Designing an antibody against a regulator of ribonuclease activity B domain

Our target is the regulator of ribonuclease activity B domain-containing protein from Betaproteobacteria: MTRYIDFTFLFAEPDEAEAFADDCAELEYQVDISEYDGDDDRYGWIAIVTLKMEPHSAPMTAAEIAMRGFATRHGGRYAGWA

We start from this antibody Fv, with its heavy and light chains each numbered sequentially: VH: QVQLVQSGAEVKKPGSSVKVSCKASGGSIISHAISWVRQAPGQGLEWMGWIYHLAGITNYAQKFQGRVIITADESSNTAYMELNSLKSEDTAVYYCAKRERLRSSGYTYAQPIPMGIWGQGTMVTVSS VL: DIVLTQTPLSLPVSLGDQASISCRSSQSLLNYFGINYLHWYLQKPGQSPKLLIYKASNRASGVPDRFSGSGSGTDFTLKISRVEAEDLGVYFCSQDLNLESRTFGAGTKLELK

Modelled complex:
Amino acid sequence: MTRYIDFTFLFAEPDEAEAFADDCAELEYQVDISEYDGDDDRYGWIAIVTLKMEPHSAPMTAAEIAMRGFATRHGGRYAGWA
Amino acid sequence: QVQLVQSGAEVKKPGSSVKVSCKASGGSIISHAISWVRQAPGQGLEWMGWIYHLAGITNYAQKFQGRVIITADESSNTAYMELNSLKSEDTAVYYCAKRERLRSSGYTYAQPIPMGIWGQGTMVTVSS
Amino acid sequence: DIVLTQTPLSLPVSLGDQASISCRSSQSLLNYFGINYLHWYLQKPGQSPKLLIYKASNRASGVPDRFSGSGSGTDFTLKISRVEAEDLGVYFCSQDLNLESRTFGAGTKLELK
């Protein structure tokens, strides 16, 4: 039931993605930041947070709420999970 | 670098409560996870719980569940630990502590340094 | 809770000796990314604990290279290659594998013979 889940966040600038990663690091979340070359030119940077948990669980909902708050604080957009 | 300064020593009677403050300077208290750790005289370290206000998370060690309340206040940039129903066994130095952040080079974000920044400690004495 | 067992509890030394302190965990402290969540602190008399080694083997800022940490999973070691007077005090291992619980070893007192 538990598996690795990737949560995707988009940012215009690298320092915004880094600030997001700082907030996530307080929870020991693993964050990978790279340049984003998708079809939305508002965003130049992507942050991927990888967590091991059961999909659609209460822990997953709590993690999503926290990370969306971090992203909003730094001007980012939540692009979903897989 | 964030610094943590705690409130002064307190003498309390059994059955009462104590509220210890931990004021941050050089950064915002709400964006850092703040742990509380105590140490009875001549004894080891005991983790009591933590707060990460930005994430809406507060966790307590099982031993203190129901007696401890940990809060943070953005406007005063201060975290608090309140311990209720004090007993003589609660006589200890109480510390607040936070992780030290470290950036890495490259694209994989570095793991933070655990509890590298400590307040000076607050002695709480519980005596009849 | 994860129990950390330190040995020895008391380690008498002469200055210049090598010192070795063990910490054994009741369960693996290795996470799914291969990171060991085991840390070492020194507490000198009348002072707050000071972080020496984090995540098994990384020296904290300002810690001399005579301090080294090793081990993985359940078995960890702190070594001091040449004990100096400022190294005397109580050494604690600590784990924070899970966000809900953090624990400390009972401590090892490094003291003069």

The structures and binding effects we discuss are model predictions, so experiments might tell a different story.

Our first candidate changes heavy tyrosine 52 to methionine and heavy tyrosine 109 to arginine. Heavy Tyr52 hydrogen-bonds to the backbone of target Asp23 and rests against Glu26, Leu27 and Phe70. Heavy Tyr109 touches target Ala21, hydrogen-bonds to Asp22 and pairs backbones with Val31. With these edits, the binder is predicted to hold the target less firmly. No reliable pose emerges, so we cannot trace the cause, and we keep the starting design.

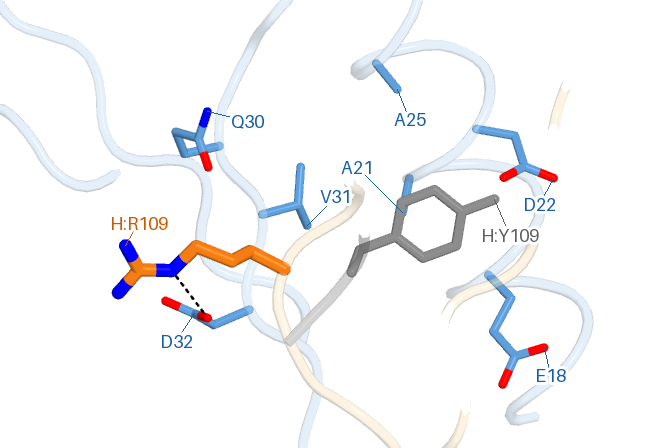
Heavy tyrosine 109 to arginine, with the old side chain gray, the new one orange, and target residues including Ala21, Asp22 and Val31 blue. Dashes in these pictures mark polar contacts in a single prediction; some don't hold up in repeat predictions, and the text doesn't count them.

Next come heavy tyrosine 52 to tryptophan and heavy alanine 55 to glycine. Both original residues touch target Leu27 and Phe70. Applied to this binder, the pair is predicted to be detrimental to binding. Again the pose is uncertain. Tryptophan may fit this helical patch poorly, or glycine may give up useful hydrophobic contact.

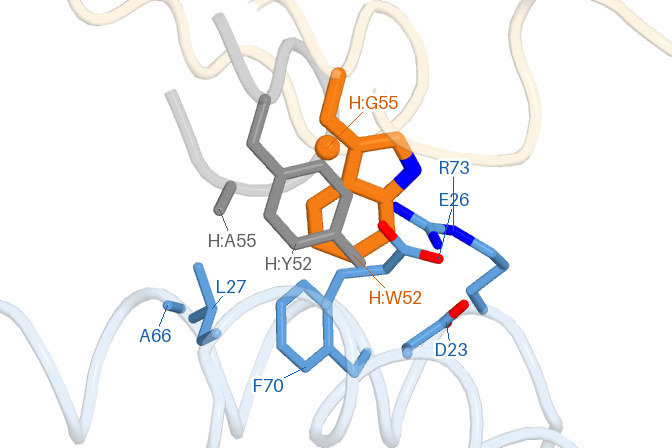
Heavy tyrosine 52 to tryptophan and alanine 55 to glycine, near target Asp23, Leu27 and Phe70.

Now take heavy alanine 33 to valine. The alanine lies against target Glu26 and hydrogen-bonds to it through its own backbone. The computed outcome is a more stable complex, making this the best design so far. Valine keeps both interactions, while light Leu99 loses touch with target Leu27. Perhaps the larger side chain fills the space beside Glu26 more snugly.

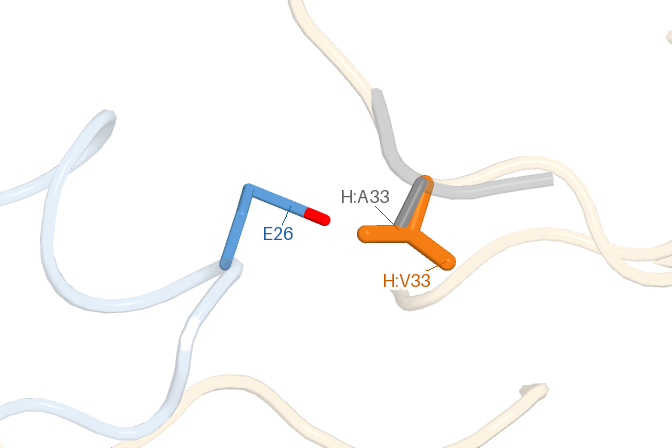
Heavy alanine 33 to valine, beside target Glu26.

From there, we change heavy valine 33 to tyrosine and heavy glutamine 111 to asparagine. The valine contacts target Glu26, and the glutamine target Glu28. These edits are predicted to strongly disfavor binding. The model finds no convincing arrangement for the complex. A ring may be too bulky where valine fits, although shortening the glutamine could also contribute.

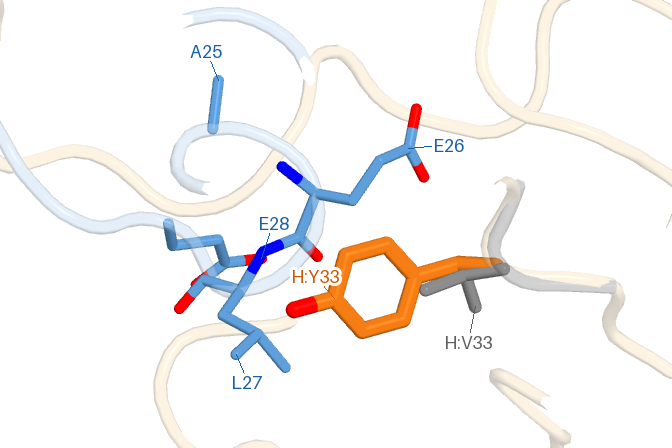
Heavy valine 33 to tyrosine, overlaid on the earlier design's pose near target Glu26 and Leu27.

Consider heavy tyrosine 109 to arginine with light tyrosine 37 to arginine. Heavy Tyr109 now touches target Glu18, Ala21 and Ile33, and light Tyr37 touches target Glu28. This candidate's predicted affinity probably stays level with the best design so far, so we set it aside. Heavy Arg109 keeps the backbone bond to target Val31 but loses Ile33, while light Arg37 forms a salt bridge with target Glu28. Gains and losses may cancel.

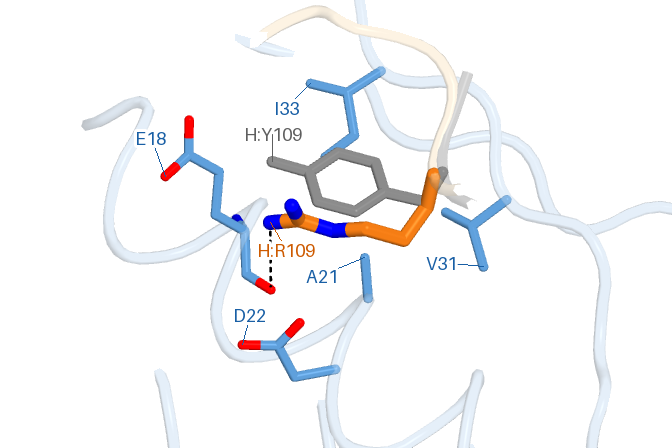
Heavy tyrosine 109 to arginine, among target Glu18, Ala21, Val31 and Ile33.

We turn to heavy arginine 103 to tyrosine and light phenylalanine 33 to asparagine. The arginine makes salt bridges with target Glu18 and Asp22, and the phenylalanine leans on target Tyr4 and Gln30. With these edits, the modelled binder grips less firmly. The tyrosine offers just a hydrogen bond to Asp22, the asparagine only grazes Gln30, and the backbone bonds to target Val31 and Ile33 disappear. Lost charge pairing, packing and strand pairing could all matter.

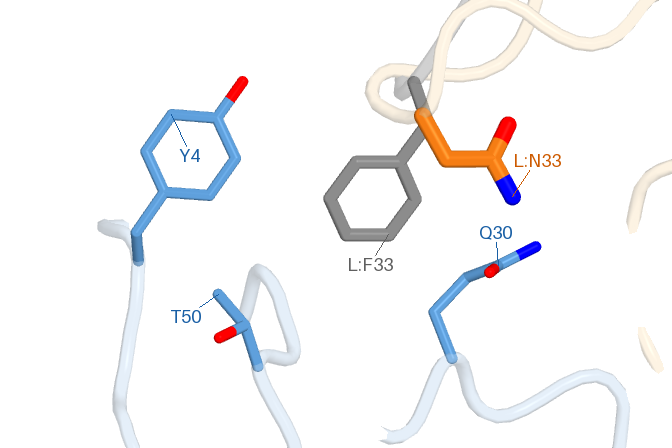
Light phenylalanine 33 to asparagine, near target Tyr4, Gln30 and Thr50.

Another candidate combines heavy tyrosine 52 to isoleucine with light tyrosine 37 to arginine. The first tyrosine contacts target Asp23, Glu26, Leu27 and Phe70, and the second Glu28. Together, the edits are predicted to be highly detrimental. There is no dependable pose to inspect, but light Arg37 was tolerated in another pairing, so suspicion falls on losing the ring and hydroxyl of heavy Tyr52.

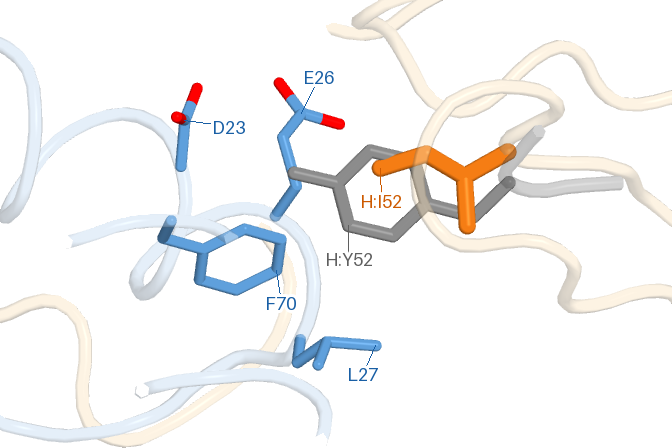
Heavy tyrosine 52 to isoleucine, overlaid on the earlier design's pose near target Asp23, Glu26, Leu27 and Phe70.

Now we try heavy isoleucine 57 to glutamate and light phenylalanine 33 to tryptophan. The isoleucine sits against target Leu27, and the phenylalanine against target Tyr4 and Gln30. The computed stability of the complex is about unchanged, and neither edit is kept. Tryptophan also reaches target Thr50, but glutamate hardly meets Leu27, and the backbone bond to target Val31 goes. One patch may gain what the others lose.

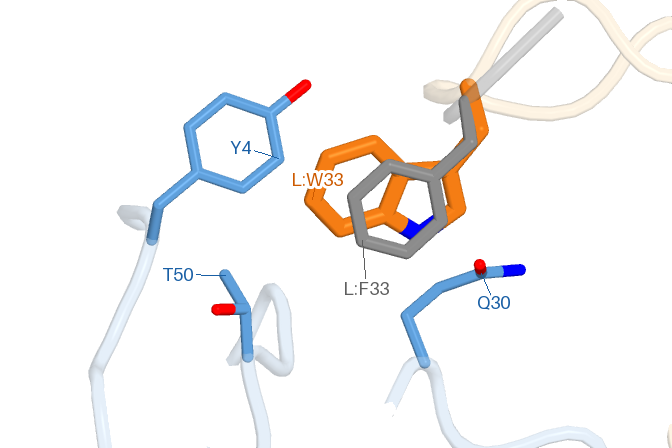
Light phenylalanine 33 to tryptophan, near target Tyr4, Gln30 and Thr50.

Next are heavy alanine 110 to leucine and light tyrosine 37 to lysine. The alanine just brushes target Ala25, and the tyrosine rests on target Glu28. These edits are predicted to favor binding, and both carry forward. Leucine makes no lasting target contact, whereas lysine forms a salt bridge with Glu28, and light Leu99 settles against target Leu27 and Glu28. Charge pairing is a plausible reason, though the lysine is never tested alone.

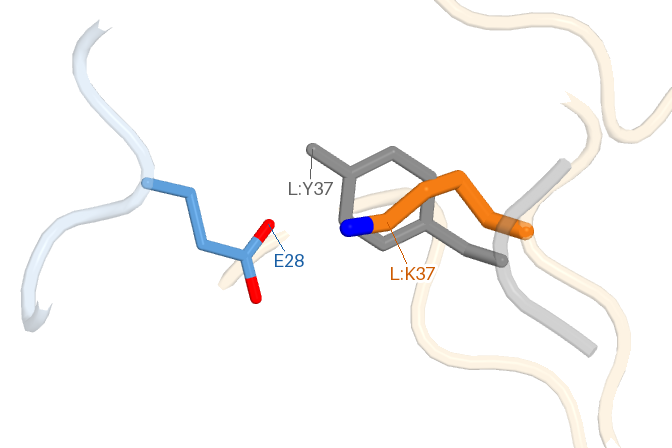
Light tyrosine 37 to lysine, beside target Glu28.

On that design, we change heavy arginine 99 to serine and light tyrosine 32 to aspartate. The arginine bonds to the backbone of target Glu26 and forms a salt bridge with Glu28. The tyrosine touches target Tyr4, Leu51 and Lys52. Predicted affinity probably rises above the best design so far, and we keep both. Serine hydrogen-bonds to Glu26, which heavy Pro112 now also touches. Aspartate retains a backbone bond to Tyr4 and contact with Lys52, whose positive charge may suit it.

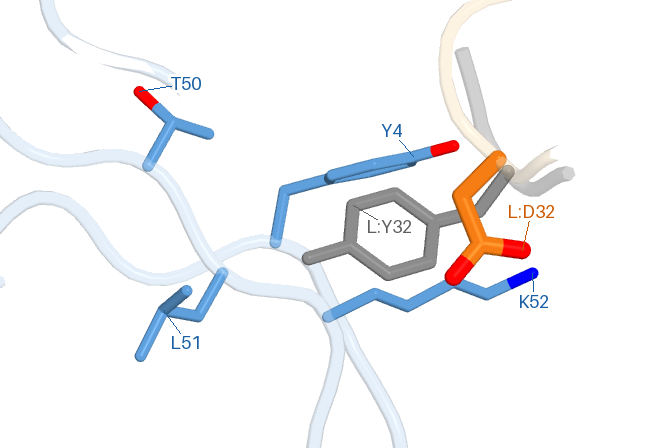
Light tyrosine 32 to aspartate, near target Tyr4, Leu51 and Lys52.

Take heavy threonine 108 to methionine, where the threonine hydrogen-bonds to target Asp32. In this model, the binder appears no better or worse, so threonine stays. Methionine lies against Asp32 instead, which perhaps offsets the missing hydrogen bond.

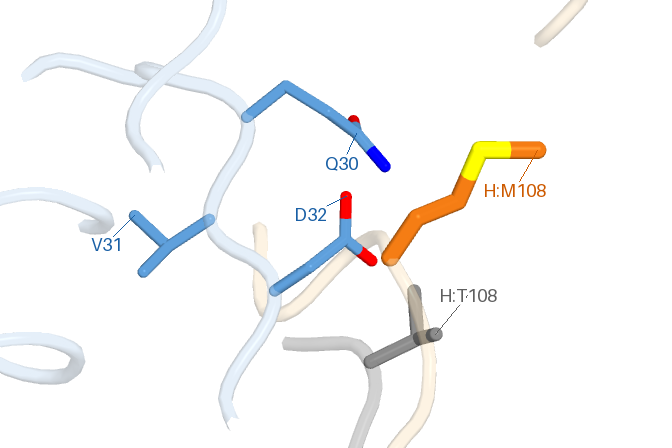
Heavy threonine 108 to methionine, alongside target Gln30, Val31 and Asp32.

Then come heavy histidine 53 to glutamine and heavy leucine 110 to proline. The histidine has no persistent target contact, and the leucine only skims target Ala25. With these edits, the binder is expected to hold the target more firmly, and both carry forward. The contacts are essentially unchanged and do not explain why. Proline might stiffen the loop in a useful shape, but that is conjecture.

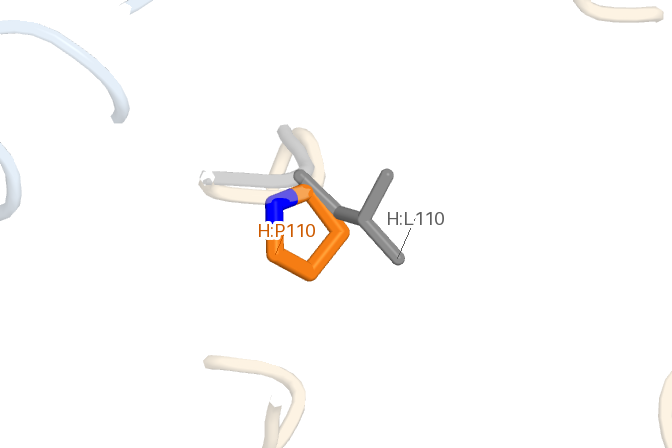
Heavy leucine 110 to proline, with no target residue near enough to show.

Now consider heavy tyrosine 107 to glutamine and heavy proline 112 to leucine. The tyrosine touches target Ile33 and pairs backbones with it, while the proline meets target Ala25 and Glu26. The pair is predicted to be roughly neutral, and we leave it behind. Glutamine has no steady partner, leucine keeps only Glu26, and hydrogen bonds to target Val31 and Asp32 vanish too. New packing by heavy Tyr109 and Pro110 may compensate.

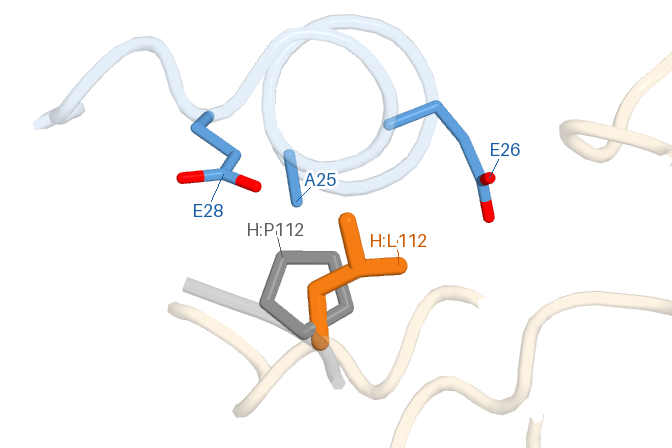
Heavy proline 112 to leucine, near target Ala25, Glu26 and Glu28.

We move to heavy tryptophan 50 to isoleucine and heavy alanine 55 to valine. The tryptophan lightly brushes target Leu27, and the alanine contacts target Phe70. The computed outcome is a less stable complex. Valine adds contact with Leu27, but the new isoleucine has no steady target contact, heavy Ile57 leaves Leu27, and light Asp32 stops packing against target Tyr4. The tryptophan may support its neighbors, or valine may crowd them.

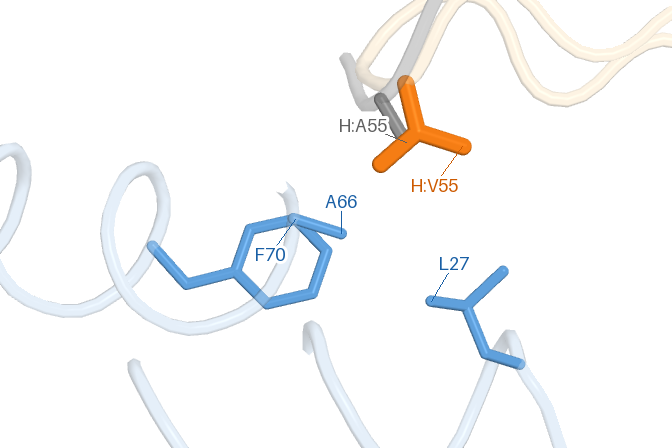
Heavy alanine 55 to valine, near target Leu27, Ala66 and Phe70.

Next we change heavy serine 99 to arginine and light aspartate 32 to tyrosine. The serine bonds to target Glu26, and the aspartate contacts target Tyr4 and Lys52. Restoring these starting residues is predicted to strongly disfavor binding. Arginine regains its salt bridge with target Glu28, and tyrosine makes the same contacts as aspartate, so contacts alone explain little. The result supports the serine and aspartate pair without telling us which matters more.

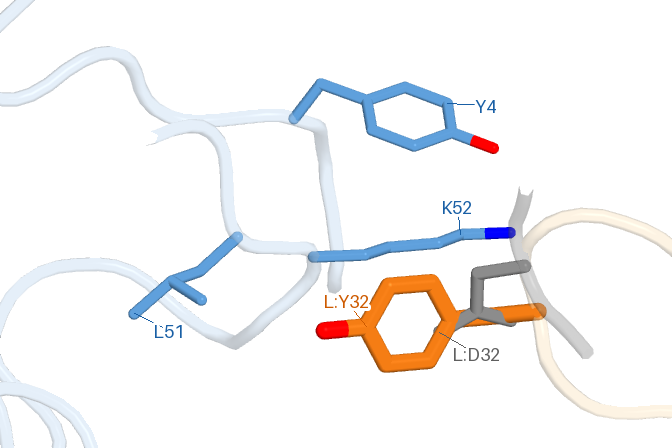
Light aspartate 32 to tyrosine, near target Tyr4, Leu51 and Lys52.

The best design overall carries heavy Val33, Gln53, Ser99 and Pro110, with light Asp32 and Lys37. It has a confidently modelled interface and is predicted to bind far better than the start. Here is its sequence: VH: QVQLVQSGAEVKKPGSSVKVSCKASGGSIISHVISWVRQAPGQGLEWMGWIYQLAGITNYAQKFQGRVIITADESSNTAYMELNSLKSEDTAVYYCAKSERLRSSGYTYPQPIPMGIWGQGTMVTVSS VL: DIVLTQTPLSLPVSLGDQASISCRSSQSLLNDFGINKLHWYLQKPGQSPKLLIYKASNRASGVPDRFSGSGSGTDFTLKISRVEAEDLGVYFCSQDLNLESRTFGAGTKLELK

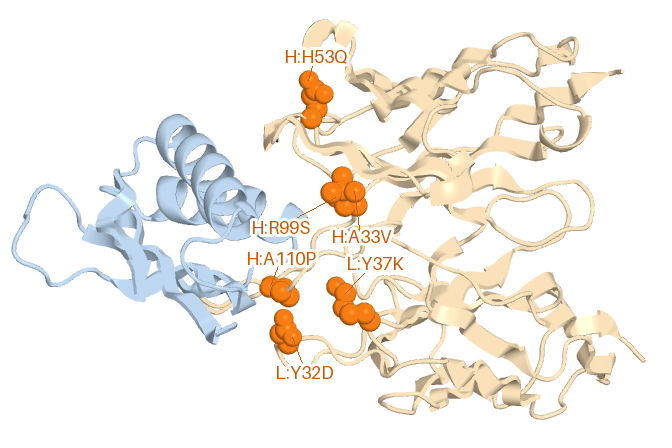
The whole final complex, with the target pale blue, the binder pale orange, and side chains that differ from the start as orange spheres.

So what does this target want? At its helical patch around Leu27 and Phe70, the predictions favor heavy Tyr52 surrounded by nonpolar heavy Leu54, Ala55 and Ile57. Beside target Glu26, they favor a modest hydrophobic side chain, heavy Val33. Along the target's strand, heavy Tyr107 and Tyr109 supply backbone hydrogen bonds, though the side chains there seem more negotiable.

The target's acidic residues find positive partners, with heavy Arg101 at Asp22 and Glu26, and light Lys37 and Arg102 at Glu28. Yet more positive charge is not always preferred: the predictions favor small, polar heavy Ser99 together with light Asp32 near target Lys52. They also favor heavy Gln53 with Pro110, which scarcely meet the target.

Judging from paired edits, the predictions argue against replacing heavy Tyr52, putting a bulky ring at heavy position 33, giving up heavy Arg103 along with the aromatic ring at light position 33, or trading heavy Trp50 and Ala55 for branched side chains.